The target is the toxin HicA from Bacillota.

Target sequence: MSQWAKLLARIHNNPKTVTFDELDNILQRAGYERRQPRSGSSHYVYTKGTRILTVPKHSPYVKESYVKAALRVLEEEGNES

Starting antibody Fv, numbered sequentially along each chain: VH: EVQLVQSGAEVKKPGASVKVSCKASGYTFTDYYIHWVRQAPGQGLEWIGYIDADDGETTYRRKFQGRVTMTADTSTSTVYMELSSLRSEDTAVYYCARTLNPLKPIHGFAYWGQGTLVTVSS VL: DVQVTQSPSSLSASVGDRVTITCRSSQSIDDGDGYLTLSWYLHKPGKAPQLLIYETDRLDSGVPDRFSGSGSGTDFTLTISSLQPEDFATYYCQQSDDTSITFGQGTKVEIK

The two are predicted to dock like this:
């Protein structure tokens, strides 16, 4: 199983223990470009065409709601031709 | 079912303050921003600002900076917007609104409160 | 400060007509730092606004597919392919970035 497939399986099974770096990896591999945070910003912006995601920076884990929302976005885009 | 229920209509004199509440239900309150938007009679929609219900961080439109204060009470799942130094031009219907998605906090507002009429008259 | 201008300010149309409303942003949605996103709303007197389109061309859940959005750069369009009686309302575009949100001045669609 590839490292990518292992990461997705872990996140699907354990959405409460996802780090920012893990979510960042998923989004970038899905084709999102991370934009430079503005000075003092607690958020990162990810873009893919007109699609825009805003991810708050949390430690040690990203909120489960953000992880689930990200997985939903990736599933929806995978269903688009 | 996502619902945003606002407090009732208010009549205020110039120079006073008004505090409008927006009680959220049907979702995890701390996961989403709440925006405030108003519409004066005969006018279009005007964005006021937003609050992150999780940590209370706010962003206000520059026009309202210094006159608006937004707060969140997680124990009651309620957001408040207070506007001070009221003028007649602040007469409007005030709406609270929630975004579609935690990762789309400033994109389209899918859920709206019913609106609160604030009338400022002498 | 990003400005958005709608045109026309109002229009008269009949049930079944194709209606096109435009929104122009003072700054390109696909420029450099930050991001801009564009949404469309329907608003009737005495009711809350209703989201129609977000991220330029995505239809909100439950919105009929006679509504569509398109555009890029500074120019954006809402199209209603066949106007229905419930579509007589005022329409607003909204541009957003992480520091500000601006609505267009509105387009009133009236029955002919």
């Amino acid at each position: 199983m590839s490292q990518w497939a292992k990461l997705l399986a872990r996140i699907h099974n354990n959405p409460k223990t996802v780090t920012f770096d893990e979510l960042d990896n998923i989004l970038q591999r899905a084709g999102y470009e991370r934009r430079q945070p503005r000075s003092g910003s607690s958020h990162y912006v990810y873009t893919k065409g007109t699609r825009i995601l805003t991810v708050p920076k949390h430690s040690p884990y990203v909120k489960e709601s953000y992880v689930k929302a990200a997985l939903r976005v990736l599933e929806e885009e995978g269903n688009e031709s | 079912e996502v619902q945003l229920v606002q407090s009732g209509a208010e009549v205020k004199k110039p120079g006073a303050s008004v505090k409008v509440s927006c009680k959220a239900s049907g979702y995890t309150f701390t996961d989403y921003y709440i925006h405030w938007v108003r519409q004066a009679p005969g006018q279009g929609l005007e964005w006021i600002g937003y609050i992150d219900a999780d940590d209370g961080e706010t962003t206000y439109r520059r026009k309202f900076q210094g006159r608006v204060t937004m707060t969140a009470d997680t124990s009651t799942s309620t957001v408040y917007m207070e506007l001070s130094s009221l003028r007649s031009e602040d007469t409007a219907v005030y709406y609270c609104a929630r975004t579609l998605n935690p990762l789309k906090p400033i994109h389209g507002f899918a859920y709206w409160g019913q609106g609160t009429l604030v009338t400022v008259s002498s | 400060d990003v400005q958005v201008t709608q045109s026309p300010s109002s229009l008269s149309a009949s049930v079944g007509d194709r209606v096109t409303i435009t929104c122009r942003s003072s700054q390109s949605i696909d420029d450099g730092d930050g991001y801009l996103t564009l949404s469309w709303y329907l608003h009737k007197p005495g009711k809350a606004p209703q989201l129609l389109i977000y991220e330029t061309d995505r239809l909100d859940s439950g919105v009929p597919d006679r509504f569509s959005g398109s555009g890029s750069g500074t120019d954006f369009t809402l199209t209603i392919s066949s106007l229905q009686p419930e579509d007589f309302a005022t329409y607003y575009c909204q541009q957003s970035d992480d520091t500000s949100i601006t609505f267009g001045q509105g387009t009133k669609v009236e029955i002919k």

Every structure and effect described here comes from a computational prediction rather than a measurement.

## Heavy-chain position 100

Heavy-chain L100 sits in CDR-H3 and makes no consistent contact with HicA. If we swap in L100->D, does the binder hold onto the target any differently?

Yes, it is predicted to hold on far better, and this mutant becomes the parent sequence. The aspartate has no consistent partner either, but heavy-chain D31 gains a salt bridge to target K63, and heavy-chain H107 and light-chain E55 gain hydrogen bonds to the backbone of target I52. Some packing is lost elsewhere. The benefit is probably indirect, perhaps through the way the loop sits.

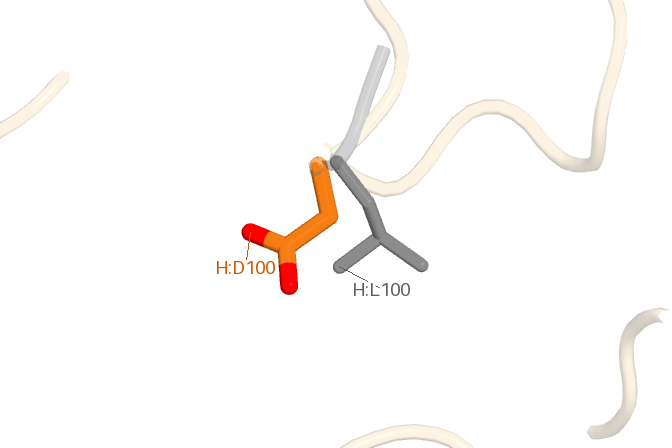
Heavy-chain L100->D, with the old side chain gray and the new one orange; target residues, blue in close-ups, are too distant to appear here. Dashes in these pictures mark polar contacts in a single prediction; the text follows the consensus of the predictions, so the two can differ.

## Four positions across both chains

Heavy-chain L103 nestles against target V55, Y66, A69 and A70, and its backbone hydrogen-bonds to that of target T54. Light-chain D57 forms a salt bridge with target R51, while light-chain L36 and D98 graze target I52 and R38, respectively. Is binding impaired by heavy-chain L103->I with light-chain L36->V/D57->P/D98->G?

Yes, predicted binding is severely impaired, and no reliable bound arrangement emerges. Reshaping the leucine and removing the salt bridge are both plausible causes, but this mutant cannot separate them.

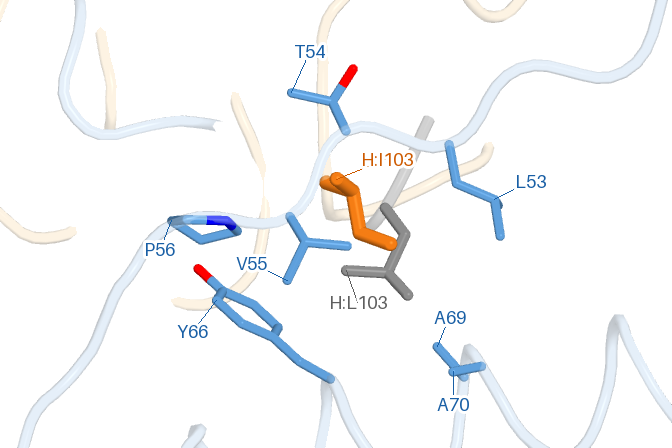
Heavy-chain L103->I, laid onto the parent's pose, with target L53, T54, V55, P56, Y66, A69 and A70.

## Light-chain charges and heavy-chain 101

Heavy-chain N101 brushes target A69 and V73. Light-chain G32 and G34 lightly contact target R35, and light-chain T56 rests against target T50. What happens to binding if we go with heavy-chain N101->S and light-chain G32->D/G34->R/T56->E?

Modelled binding gets much weaker. Light-chain D32 gains a salt bridge to target R35, but light-chain R34 presses against the equally positive target R38. In light-chain CDR-L2, E56 has no lasting contact, E55 loses its hydrogen bonds to target R51 and I52, and D57 loses its salt bridge. Repulsion and a loosened CDR-L2 may outweigh the new charge pair.

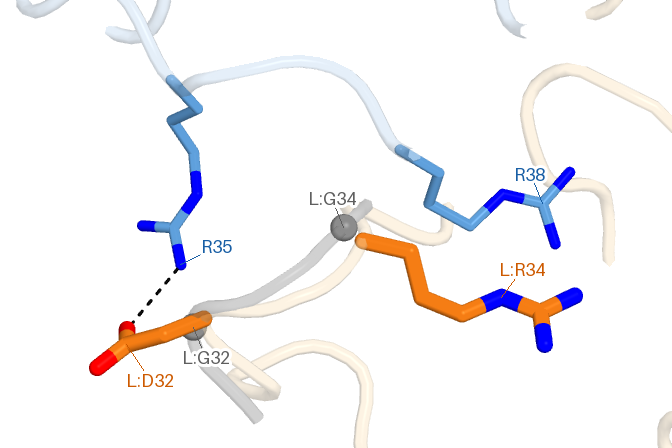
Light-chain G32->D/G34->R with target R35 and R38, the old binder laid onto the new pose.

## Heavy-chain position 101

Now take heavy-chain N101->S alone, where the asparagine skims target A69 and V73. Is this mutant worse at binding than the parent sequence?

Yes, it is predicted to be worse. Serine reaches only target A69, and light-chain E55 loses its hydrogen bond to target I52, despite added packing at target S65. Asparagine may help seat the loop against the helix. The previous mutant falls further, suggesting that its light-chain mutations add harm of their own.

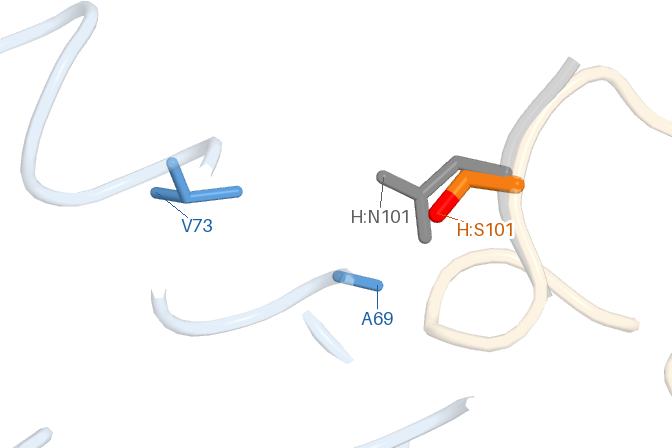
Heavy-chain N101->S beside target A69 and V73.

## CDR-H3 and light-chain 57

Heavy-chain P102 lies against target Y66 and A69, heavy-chain K104 leans on target L53, and heavy-chain I106 has no regular partner. Light-chain D57 pairs with target R51. Would heavy-chain P102->I/K104->P/I106->L with light-chain D57->S bind better or worse than the parent sequence?

Far worse, by prediction, with no dependable complex to inspect. Proline restricts the backbone, so removing one and adding another could reshape CDR-H3, though no single mutation can be blamed.

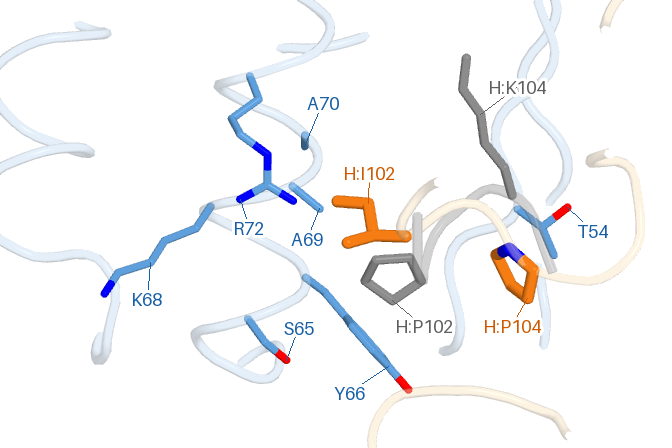
Heavy-chain P102->I/K104->P, laid onto the parent's pose, with target T54, S65, Y66, K68, A69, A70 and R72.

## Light-chain position 98

Light-chain D98, in CDR-L3, only just reaches target R38. Is D98->G tolerated without loss of affinity?

Yes, predicted affinity is about unchanged, and the parent sequence stays. Glycine keeps the same marginal contact, so the acidic side chain seems to contribute little in this background.

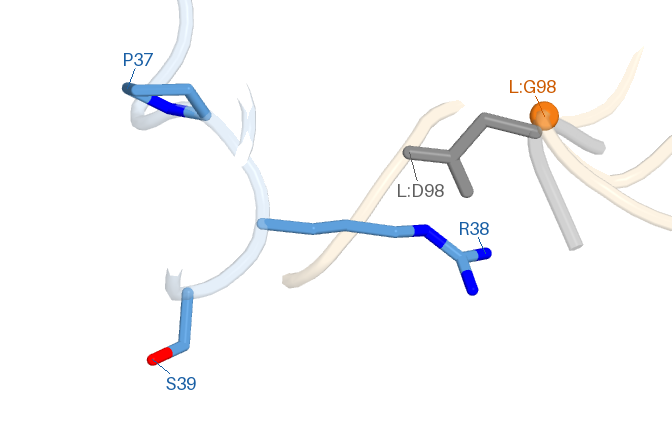
Light-chain D98->G near target P37, R38 and S39.

## Heavy-chain position 104

Heavy-chain K104 lies against target L53, on a strand. With K104->V, does the binder hold on any differently?

Yes, it is predicted to lose much of its hold, and its placement becomes uncertain. Lysine offers a long, flexible hydrocarbon stretch as well as a charge, and short, branched valine may be unable to replace either. The earlier proline lacks those features too.

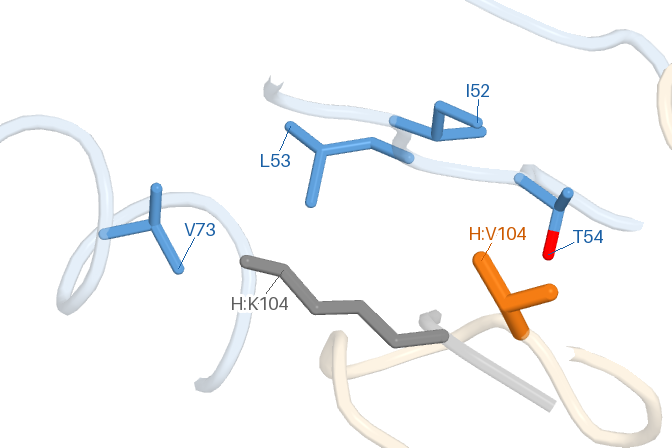
Heavy-chain K104->V with target I52, L53, T54 and V73.

## Light-chain position 36

Light-chain L36, in CDR-L1, makes glancing contact with target I52. Is binding impaired by L36->F?

No, computed binding is preserved, though the mutation is not carried forward. Phenylalanine also just grazes target I52. Elsewhere, packing at target S65 appears and a hydrogen bond to target R51 disappears. This position seems to have room for a larger hydrophobic group without rewarding it.

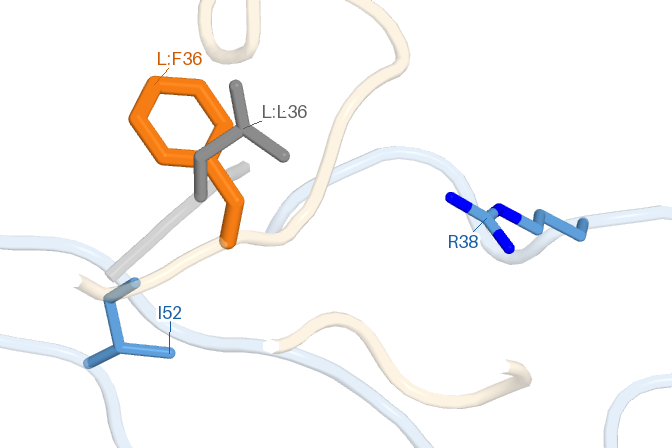
Light-chain L36->F with target R38 and I52.

## Heavy-chain position 103

Heavy-chain L103 spans target V55 on the strand and Y66, A69 and A70 on the helix, while pairing its backbone with target T54. What happens to binding with L103->V alone?

It is predicted to get much weaker, and no trustworthy complex forms. Valine is still hydrophobic, so the site probably needs leucine's particular reach and shape. Both valine and the earlier isoleucine branch right next to the backbone, which may fit poorly here.

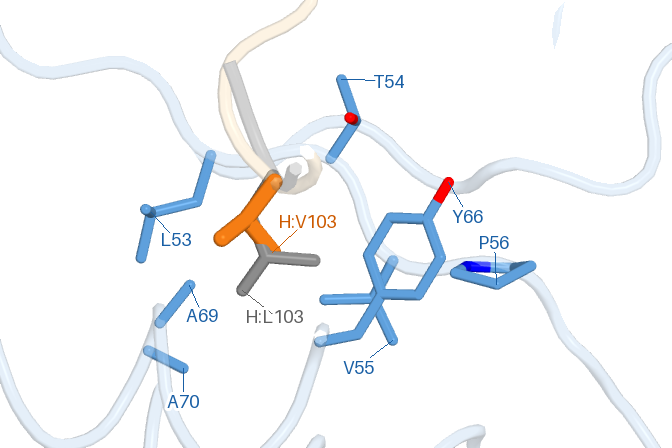
Heavy-chain L103->V among target L53, T54, V55, P56, Y66, A69 and A70.

## Light-chain position 58

Light-chain R58, in CDR-L2, rests against target R51 despite their like charges, and forms a salt bridge with target E80. Is the R58->E mutant worse at binding than the parent sequence?

Yes, it is modelled as worse. Glutamate finds no stable partner, and heavy-chain contacts around target K63, S65 and I52 shift or break. Arginine's packing and salt bridge apparently outweigh the nearby repulsion.

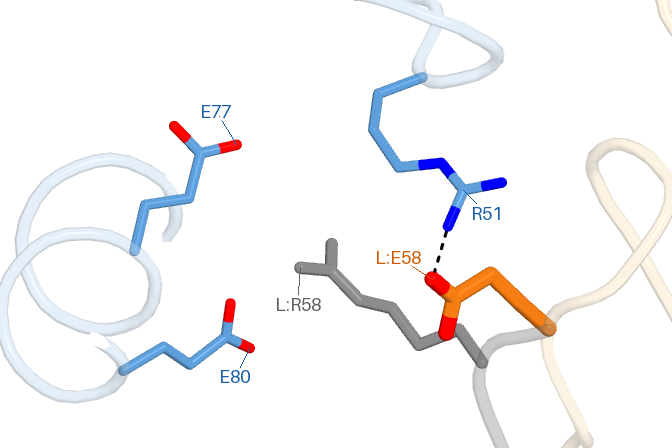
Light-chain R58->E with target R51, E77 and E80.

## Larger heavy-chain side chains

Heavy-chain D31 forms a salt bridge with target K63 and a hydrogen bond with target S65. Heavy-chain N101, P102 and L103 face the target helix around A69. Would heavy-chain D31->E/N101->F/P102->L/L103->Y bind better or worse than the parent sequence?

The prediction is far worse, and it leaves the bound position unresolved. Enlarging three consecutive loop residues may crowd the helix, although their effects cannot be separated from each other or from heavy-chain D31->E.

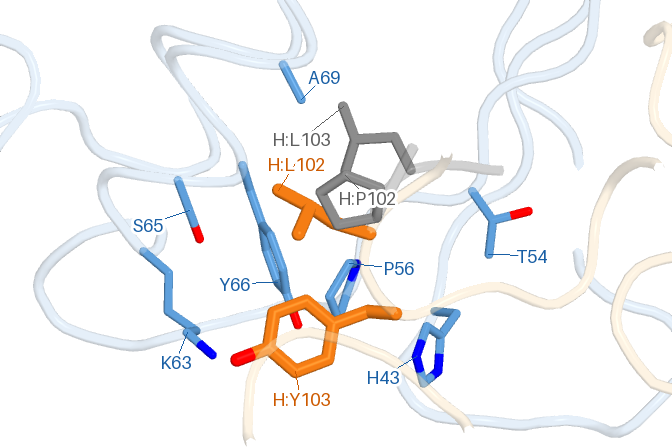
Heavy-chain P102->L/L103->Y, laid onto the parent's pose, with target H43, T54, P56, K63, S65, Y66 and A69.

## Heavy-chain position 54

Heavy-chain D54, in CDR-H2, sits just within reach of target H58 and K63. Is D54->I tolerated without loss of affinity?

No, predicted affinity drops sharply. Isoleucine settles against target K63, but light-chain Y35 loses its packing with target V45, and light-chain E55 loses its hydrogen bonds to target R51 and I52. The aspartate forms a salt bridge with that lysine in the starting design, so its charge may help orient the whole binder.

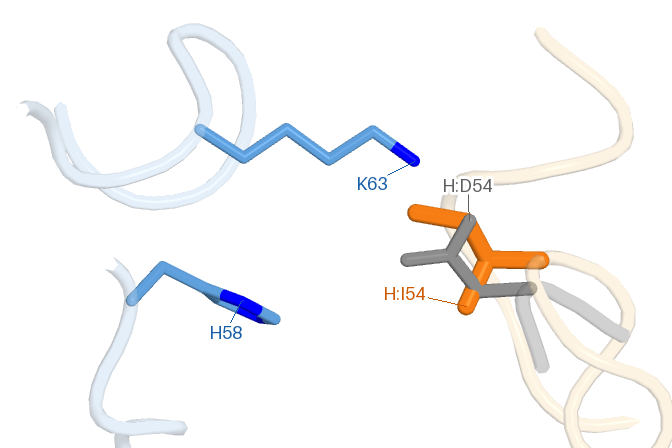
Heavy-chain D54->I beside target H58 and K63.

## Heavy-chain position 107

Heavy-chain H107, in CDR-H3, lies against target I52 and hydrogen-bonds to its backbone. If we swap in H107->I, does the binder hold on any differently?

Yes, it is expected to hold on better, and this becomes the parent sequence. Isoleucine gives up the hydrogen bond but keeps the packing. Heavy-chain K104 now bonds to the backbone of target I52, and light-chain T37 closes against the same residue. A hydrophobic partner probably suits target I52, with the lysine taking over the polar role.

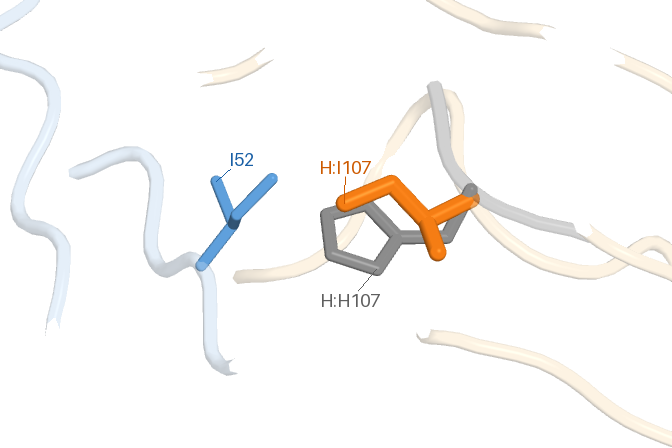
Heavy-chain H107->I next to target I52.

## Heavy-chain position 31

Heavy-chain D31, in CDR-H1, still has its salt bridge to target K63 and hydrogen bond to target S65. Is binding impaired by D31->S?

Yes, modelled binding is greatly impaired. Serine keeps the hydrogen bond but loses the salt bridge, and heavy-chain K104 and light-chain E55 lose their bonds to the backbone of target I52. As at heavy-chain 54, negative charge near target K63 appears to matter.

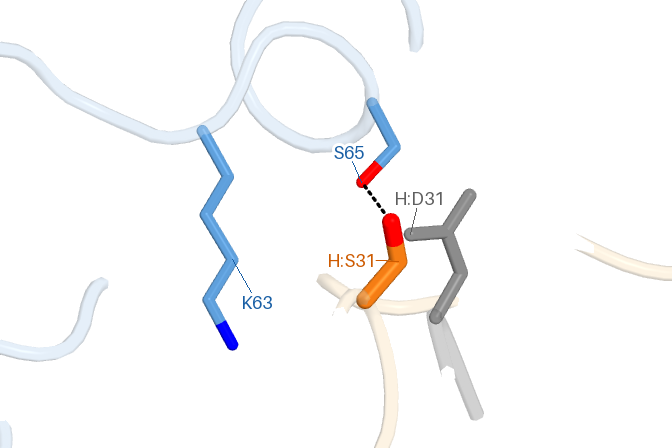
Heavy-chain D31->S with target K63 and S65.

## CDR-L1 and heavy-chain 106

Heavy-chain I106 has no consistent target contact. The backbone of light-chain G32 hydrogen-bonds to target R35, light-chain G34 brushes target R35 and T47, and light-chain Y35 rests against target R35, V45 and I52. What happens to binding with heavy-chain I106->Y and light-chain G32->P/G34->L/Y35->R?

Predicted binding improves, and all four mutations enter the parent sequence. Heavy-chain Y106 hydrogen-bonds to target T54. Light-chain P32 keeps the backbone bond, while light-chain L34 finds no lasting partner. Light-chain R35 lies against target V45 and bonds to the backbone of target Q36, despite the positive target R38 nearby. Light-chain T37 loses its packing with target I52. The new hydrogen bonds may explain the gain, but the credit belongs to the set.

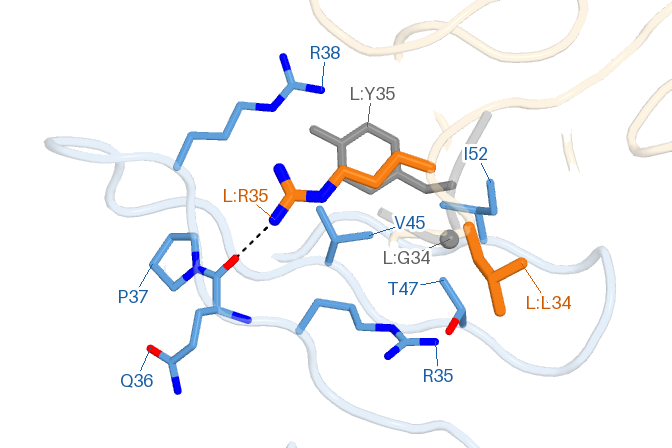
Light-chain G34->L/Y35->R with target R35, Q36, P37, R38, V45, T47 and I52.

## Light-chain position 32

Light-chain P32 hydrogen-bonds through its backbone to target R35. Is the P32->G mutant worse at binding than the parent sequence?

No, they are predicted to be comparable, and the parent keeps its proline. Glycine loses the contact, and light-chain R58 loses a salt bridge to target E77. The contacts do not explain why this costs so little, but proline seems unnecessary for the preceding gain.

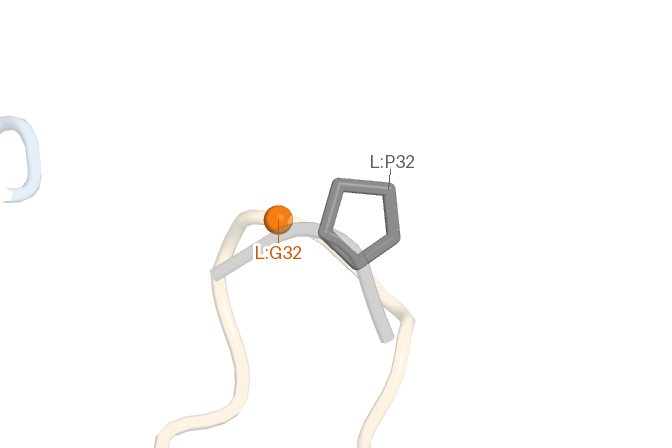
Light-chain P32->G, the old binder laid onto the new pose, with no target residue near enough to draw.

## What does HicA want from a binder?

The best design carries heavy-chain L100->D/I106->Y/H107->I and light-chain G32->P/G34->L/Y35->R. Its interface is confidently modelled, and it is predicted to bind far better than the start.

Its sequence is: VH: EVQLVQSGAEVKKPGASVKVSCKASGYTFTDYYIHWVRQAPGQGLEWIGYIDADDGETTYRRKFQGRVTMTADTSTSTVYMELSSLRSEDTAVYYCARTDNPLKPYIGFAYWGQGTLVTVSS VL: DVQVTQSPSSLSASVGDRVTITCRSSQSIDDPDLRLTLSWYLHKPGKAPQLLIYETDRLDSGVPDRFSGSGSGTDFTLTISSLQPEDFATYYCQQSDDTSITFGQGTKVEIK

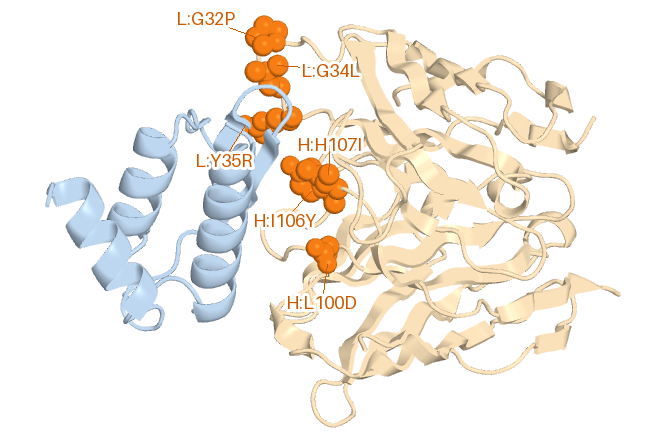
The whole final complex, target pale blue and binder pale orange, with side chains that differ from the start as orange spheres.

The predictions favor a CDR-H3 fitted between the target's I52 to V55 strand and its helix around Y66 and A69. On the heavy chain, that means leucine at 103, long lysine at 104, hydrophobic isoleucine at 107, and asparagine over serine at 101. Aspartate is strongly preferred to leucine at heavy-chain 100, apparently indirectly, although its backbone bonds to target R72 in the final model.

Around that core, they favor acidic heavy-chain D31 and D54 beside target K63, and basic light-chain R58 facing target E77 and E80. Heavy-chain P102 and Y106 and light-chain R35 and D57 also make contacts that look worth keeping, though they are tested only in combinations. Light-chain 32, 36 and 98 tolerate the single mutations tried.

The predictions argue against valine at heavy-chain 103 or 104, wholesale reshaping of the loop tip, removing either acid beside target K63, and reversing the charge at light-chain 58.